The target is the ribonuclease P protein component from Erysipelothrix sp.

Target sequence: MKKERRIKRADEFQGIIKKRNSELNSKFVIYHVPKQESYARVGVSVGKKLGNAVLRNKVKRQLRMMIQDIYQKSYSFDSVVIVRSKYFKSDYASNKQELNELFDYIEQRRYANAKIK

Starting minibinder sequence: NLAQLELEEALRQMEGLMSDEESRQKFEMIIERAEEIAGAGDDFEEEDGDKAAREMGYENMYYSLAEILDSEEKKAALKEAMEQFKAAYDALQQ

Backbone model:
Amino acid sequence: MKKERRIKRADEFQGIIKKRNSELNSKFVIYHVPKQESYARVGVSVGKKLGNAVLRNKVKRQLRMMIQDIYQKSYSFDSVVIVRSKYFKSDYASNKQELNELFDYIEQRRYANAKIK
Amino acid sequence: NLAQLELEEALRQMEGLMSDEESRQKFEMIIERAEEIAGAGDDFEEEDGDKAAREMGYENMYYSLAEILDSEEKKAALKEAMEQFKAAYDALQQ
Repeated sequence: MKKERRIKRADEFQGIIKKRNSELNSKFVIYHVPKQESYARVGVSVGKKLGNAVLRNKVKRQLRMMIQDIYQKSYSFDSVVIVRSKYFKSDYASNKQELNELFDYIEQRRYANAKIK
Repeated sequence: NLAQLELEEALRQMEGLMSDEESRQKFEMIIERAEEIAGAGDDFEEEDGDKAAREMGYENMYYSLAEILDSEEKKAALKEAMEQFKAAYDALQQ
């Protein structure tokens, strides 16, 4: 995933989470705001309760790969993706499908009218 | 274990401010979400990312709970319970 598409600053995470616009499924929570650039930006979060540093870094790498593939579509929002514990009960392909479905749900429900403009 | 008891007391005080079962269910979801946010410190480029993540969790918890309370008296009680919660939670991280 391109470096410019990553959100890694704490104040940027906070700004998105503070809006409290979120959607979730059993694997993910996604906070979202309208994008600030011509491209959508994403921050990923794997909380310390979910595992040790090696495991968390593996999951973050997996998420970046999923998002790189999913972002071949253009999305209208910046996001923070928080992983939930049930992520570990499924394989990569299943998790990617559920992440993609949640991204598409947010776009259709919250941002479809913005594209008309 | 004293910090754990103080944490549980603060949580009981905050849960006691909920007026119905729907609010109590939201309370549980809000607490779980705040813990997920508070654990995000490794995701930031800042060296003090753990502290930043905890503060984001506390802020999210406070504003989310305040949003579902129905009186200024309850919001004031929430603020006091939040200070006890933060002190206890910070102590348990060390």

Every structure and binding outcome described here is a computational prediction, not an experimental measurement.

The first mutant makes two changes in the binder's helix 2, R33A and E36Q. The starting design has no reliable placement on the target, so the old residues' contacts are unknown. The pair is expected to help, and this mutant becomes the incumbent. Gln36 makes a backbone hydrogen bond to target Ser45 and lies against Gly47, Leu50 and Ile82, while Ala33 grazes target Tyr31 and Ile82. Removing charges may suit this partly hydrophobic surface, though neither change is tested alone.

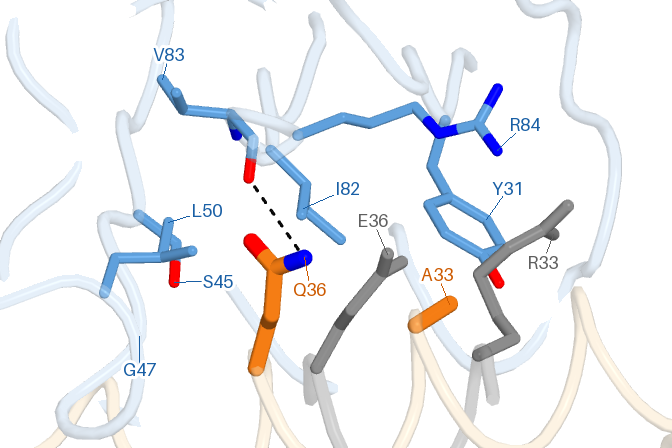
E36Q and R33A, with old side chains gray, new ones orange, and target residues including Tyr31, Ser45 and Ile82 blue. Here and below, any dashes link polar atoms that lie close in one sampled model; the discussion ignores those that don't recur across predictions.

Next come E35K, F44Y and E59I. In the incumbent, Glu35 forms a salt bridge with target Lys49, loop residue Phe44 rests on target Ala10 and Phe13, and Glu59 in helix 3 hydrogen-bonds to target Gln14. The mutant is a far poorer predicted binder and is dropped. It cannot be placed reliably; repulsion from Lys49, a hydroxyl in a nonpolar contact or the missing hydrogen bond could each contribute.

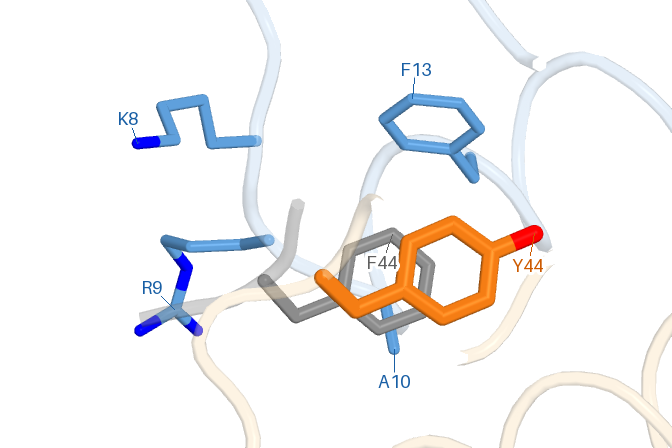
F44Y beside target Ala10 and Phe13.

G39P replaces a helix 2 glycine that brushes target Val46 and Lys48. It is expected to hurt greatly, so glycine stays. No dependable complex emerges, plausibly because proline, rigid and lacking an amide hydrogen, distorts the helix where it nears the target.

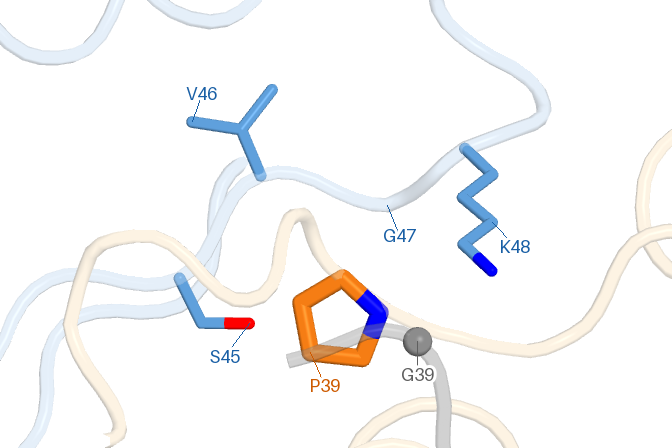
G39P near target Val46, Gly47 and Lys48.

A52L enlarges a helix 3 residue that only just reaches target Ala10. The mutant is predicted to bind more tightly and takes over. Leu52 now sits against Ala10, probably filling space that alanine leaves empty. Elsewhere, binder Glu45 shifts its packing from target Lys8 to Arg9, and binder Glu67 meets target Arg20.

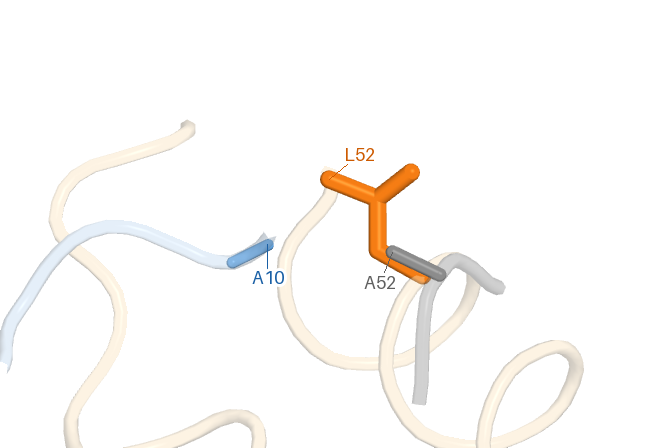
A52L next to target Ala10.

F44V, E59Y and S64E arrive together. Binder Phe44 covers target Ala10 and Phe13, binder Glu59 bonds with target Gln14 and Lys18, and Ser64 in helix 3 skims target Arg20. Predicted binding is much weaker, and the incumbent stands. With no trustworthy complex, the cause is uncertain, but valine may be too small to replace the ring, and tyrosine cannot keep the Lys18 salt bridge.

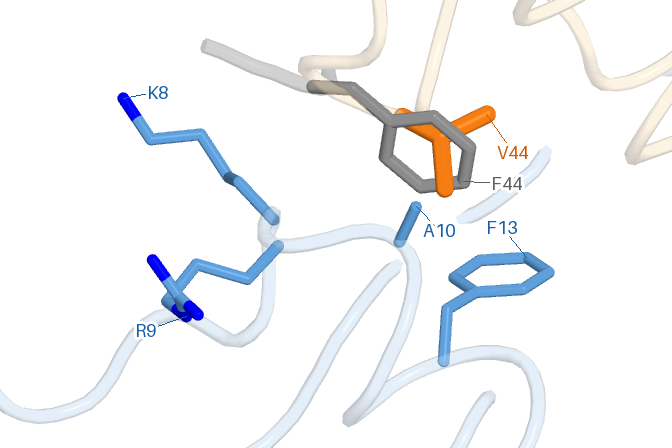
F44V beside target Ala10 and Phe13.

E32Y alters the helix 2 glutamate that pairs with target Arg84, while F44Q replaces the ring on target Ala10 and Phe13. Together they are expected to hurt badly, and neither is kept. The binder again has no settled position, perhaps because it gives up both a salt bridge and a hydrophobic contact.

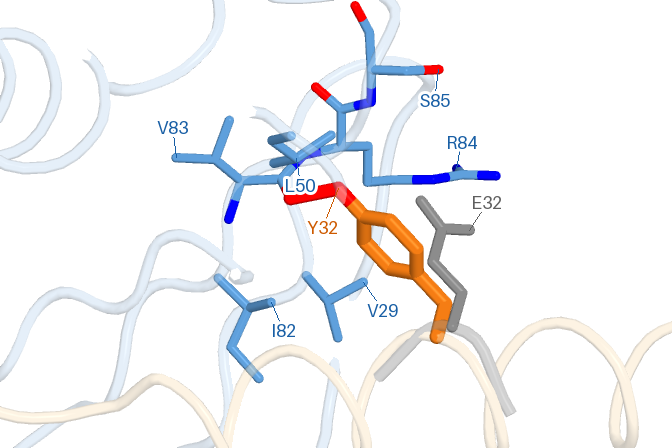
E32Y near target Val29, Ile82 and Arg84.

Q36H comes with E46V. Binder Gln36 hydrogen-bonds with target Ser45 and Val83 and touches Gly47 and Ile82; Glu46, in the binder's loop, lies against target Ala10 and hydrogen-bonds to its backbone. This much poorer predicted binder is discarded. Its placement is unresolved, but histidine may fit glutamine's site badly, and valine's side chain cannot hydrogen-bond.

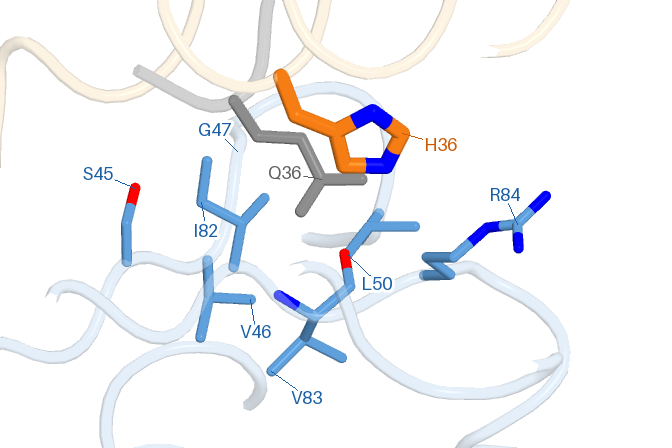
Q36H among target Ser45, Gly47, Ile82 and Val83.

E46M changes only the glutamate bonded to the backbone of target Ala10. The mutant is predicted to bind far more weakly, so Glu46 remains. No reliable complex forms in the model. Methionine has similar reach but no carboxylate, suggesting that the polar group matters here.

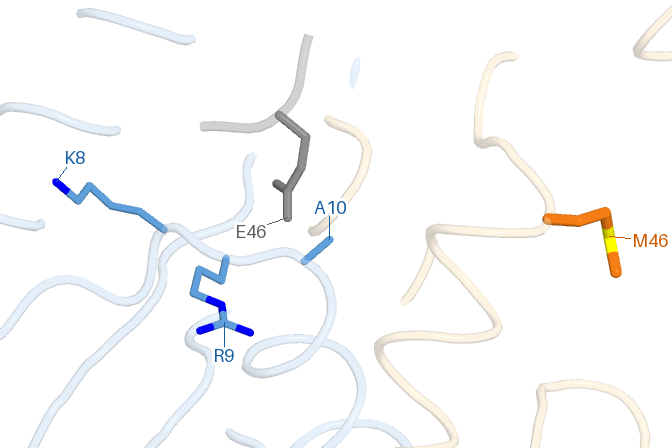
E46M laid onto the incumbent's pose, by target Lys8, Arg9 and Ala10.

A40L and N60S follow. Ala40 in helix 2 lightly touches target Phe13 and Ser45, and Asn60 in helix 3 leans on target Ile17. The combination is expected to hurt and is set aside. Leu40 reaches target Ile82, but Ser60 leaves Ile17 and merely grazes target Arg20. Binder Asp42 and Asp43 gain polar contacts, while binder Glu32 loses target Arg84 and binder Gln36 its bond to Ser45. The losses may outweigh the gains.

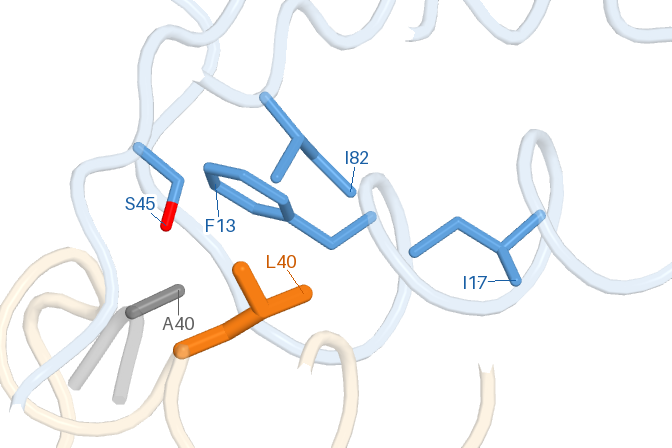
A40L facing target Phe13, Ile17, Ser45 and Ile82.

M56I swaps a helix 3 methionine lying across target Ala10, Phe13 and Gln14. The result is a better predicted binder and the new incumbent. Ile56 keeps Ala10 and Gln14 and trades Phe13 for target Ile17. The less flexible side chain may fit this target helix well enough to offset two lost contacts, binder Glu59 with target Lys18 and binder Gln36 packing on target Gly47.

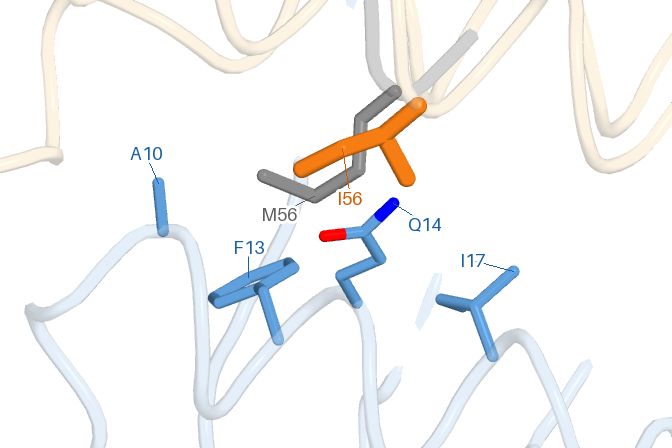
M56I against target Ala10, Phe13, Gln14 and Ile17.

M18I changes a binder loop residue with no lasting target contact, and A40M an alanine that now just skims target Ser45. Tighter binding is predicted, and both are carried forward. Ile18 still makes no lasting contact, whereas Met40 spans target Phe13, Ile17, Ser45 and Ile82. Binder Asp43 gains a hydrogen bond to Ser45, though binder Gln36 loses its bonds to target Ser45 and Gly47. Long, unbranched methionine may fill this hydrophobic patch better than leucine, but neither is tested alone.

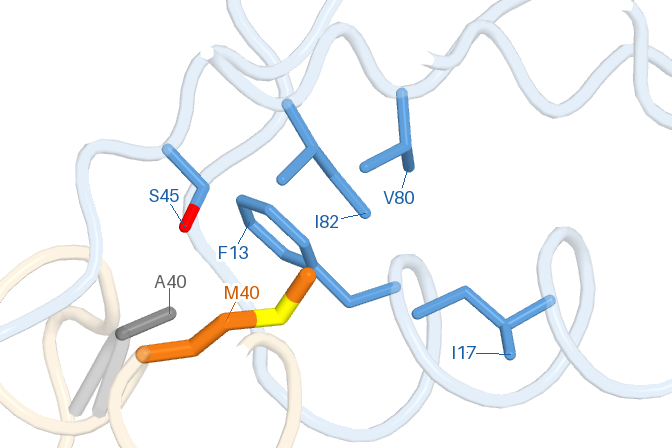
A40M facing target Phe13, Ile17, Ser45 and Ile82.

E28R, A33Q and D43A all fall in helix 2. Binder Glu28 has no regular partner, Ala33 scarcely reaches target Tyr31, and binder Asp43 bonds with target Ser45 and Lys60. The trio is expected to help and joins the incumbent. Arg28 stays unengaged, Gln33 touches target Val29 and hydrogen-bonds to Tyr31, and Ala43 nestles against target Phe13 and Ser45. Binder Asp42 takes over the Lys60 salt bridge, binder Asn60 also bonds to Tyr31, and binder Gln36 meets target Leu50. The benefit may come from this combined rearrangement.

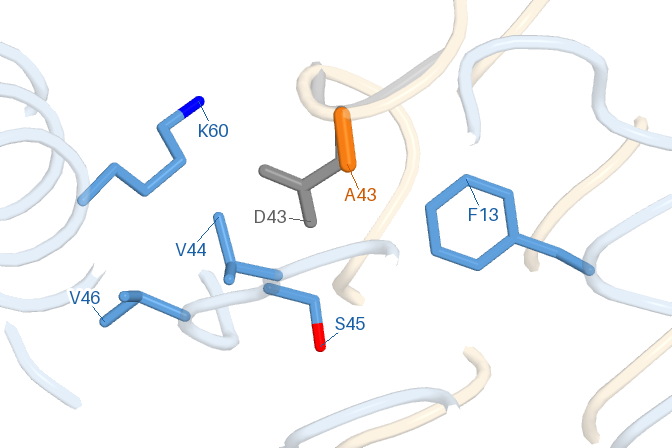
D43A near target Phe13, Ser45 and Lys60.

E45V is paired with I56V. In the binder's loop, Glu45 lies along target Lys8 and Arg9, with a backbone-to-backbone hydrogen bond to Lys8; binder Ile56 touches target Gln14 and Ile17. The mutant is predicted to bind much more weakly and is dropped. Both valines keep those contacts, and only the bond from binder Asn60 to target Tyr31 disappears, so the contacts hardly explain so large a fall.

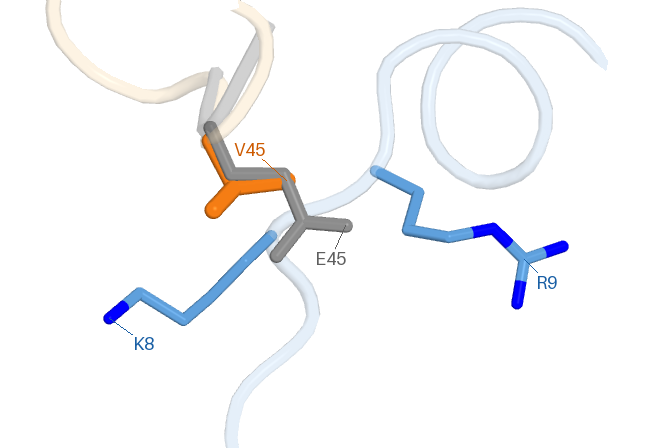
E45V beside target Lys8 and Arg9.

E45M replaces the same glutamate on target Lys8 and Arg9, and L52I the leucine on target Ala10. This is a poorer predicted binder, leaving the incumbent in place. Both new residues retain their partners, although binder Gln36 slips off target Leu50 and binder Glu46 off Arg9. Losing a negative charge beside two basic residues may contribute.

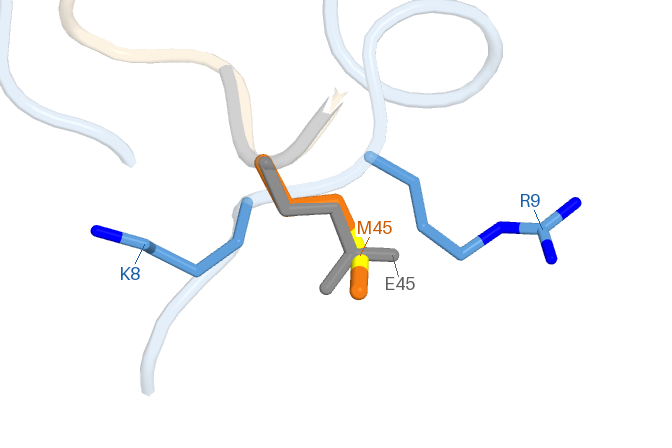
E45M beside target Lys8 and Arg9.

E45W alone puts tryptophan where the glutamate meets target Lys8 and Arg9. It is expected to hurt severely and is not kept. The binder has no credible placement, which could reflect added bulk as well as lost charge.

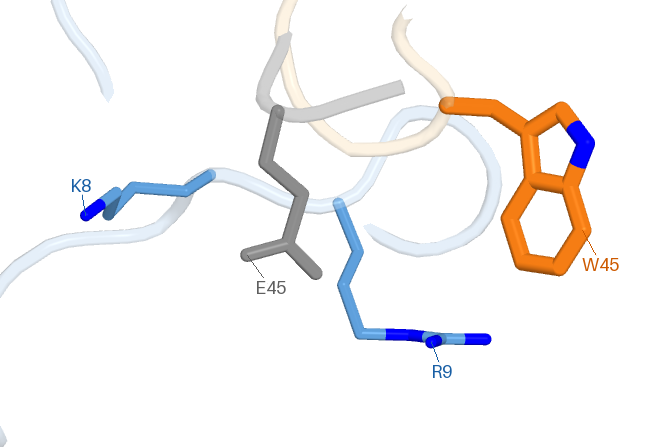
E45W laid onto the incumbent's pose, by target Lys8 and Arg9.

E46R reverses the charge of a loop residue that touches target Arg9, bonds to the Ala10 backbone and sits near the target's likewise negative Asp11. Predicted binding is far weaker, and the incumbent holds. Arg46 finds no lasting partner, binder Glu45 loses target Lys8, and binder Ala43 loses target Phe13, though binder Met29 gains target Leu24. Accepting a hydrogen bond from the backbone apparently matters more than complementing Asp11.

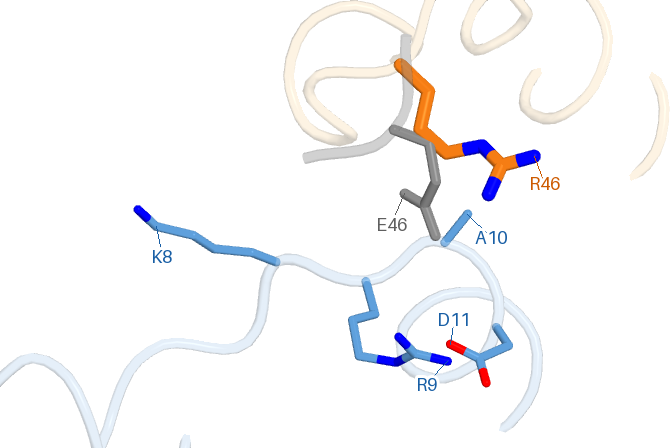
E46R near target Arg9, Ala10 and Asp11.

The best design overall carries M18I, E28R, R33Q, E36Q, A40M, D43A, A52L and M56I. It is a far better predicted binder than the start, with a confidently modelled interface.

Final sequence: NLAQLELEEALRQMEGLISDEESRQKFRMIIEQAEQIAGMGDAFEEEDGDKLAREIGYENMYYSLAEILDSEEKKAALKEAMEQFKAAYDALQQ

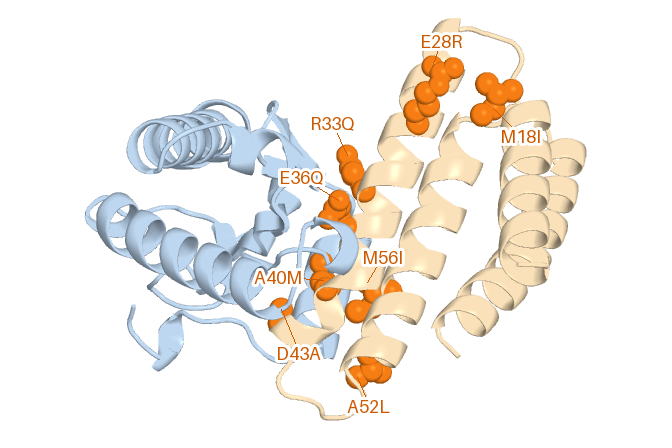
The final complex, with the target pale blue, the binder pale orange and side chains that differ from the start as orange spheres.

The predictions favor hydrophobic cover for target Ala10, Phe13, Ile17 and Ile82. The binder supplies it with Ile37, a long, flexible Met40, a small Ala43, an aromatic Phe44, and aliphatic Leu52 and Ile56. Only the gains at 52 and 56 are isolated by single changes. Neutral amides suit the border, where binder Gln33 and Asn60 bond to target Tyr31 and binder Gln36 lies on target Leu50 and Ile82.

Around this core, the models favor acidic binder residues facing basic target ones: Glu32 with Arg84, Glu35 with Lys49, Asp42 with Arg56 and Lys60, Asp50 with Lys48, and Glu67 with Arg20. They also favor glutamates at binder positions 45 and 46, along the target backbone from Lys8 to Ala10. They argue against replacing either glutamate, and against proline at binder Gly39, whose backbone bonds to that of target Lys48. Binder Phe44 also looks worth keeping, although its replacements are only ever tested alongside other changes.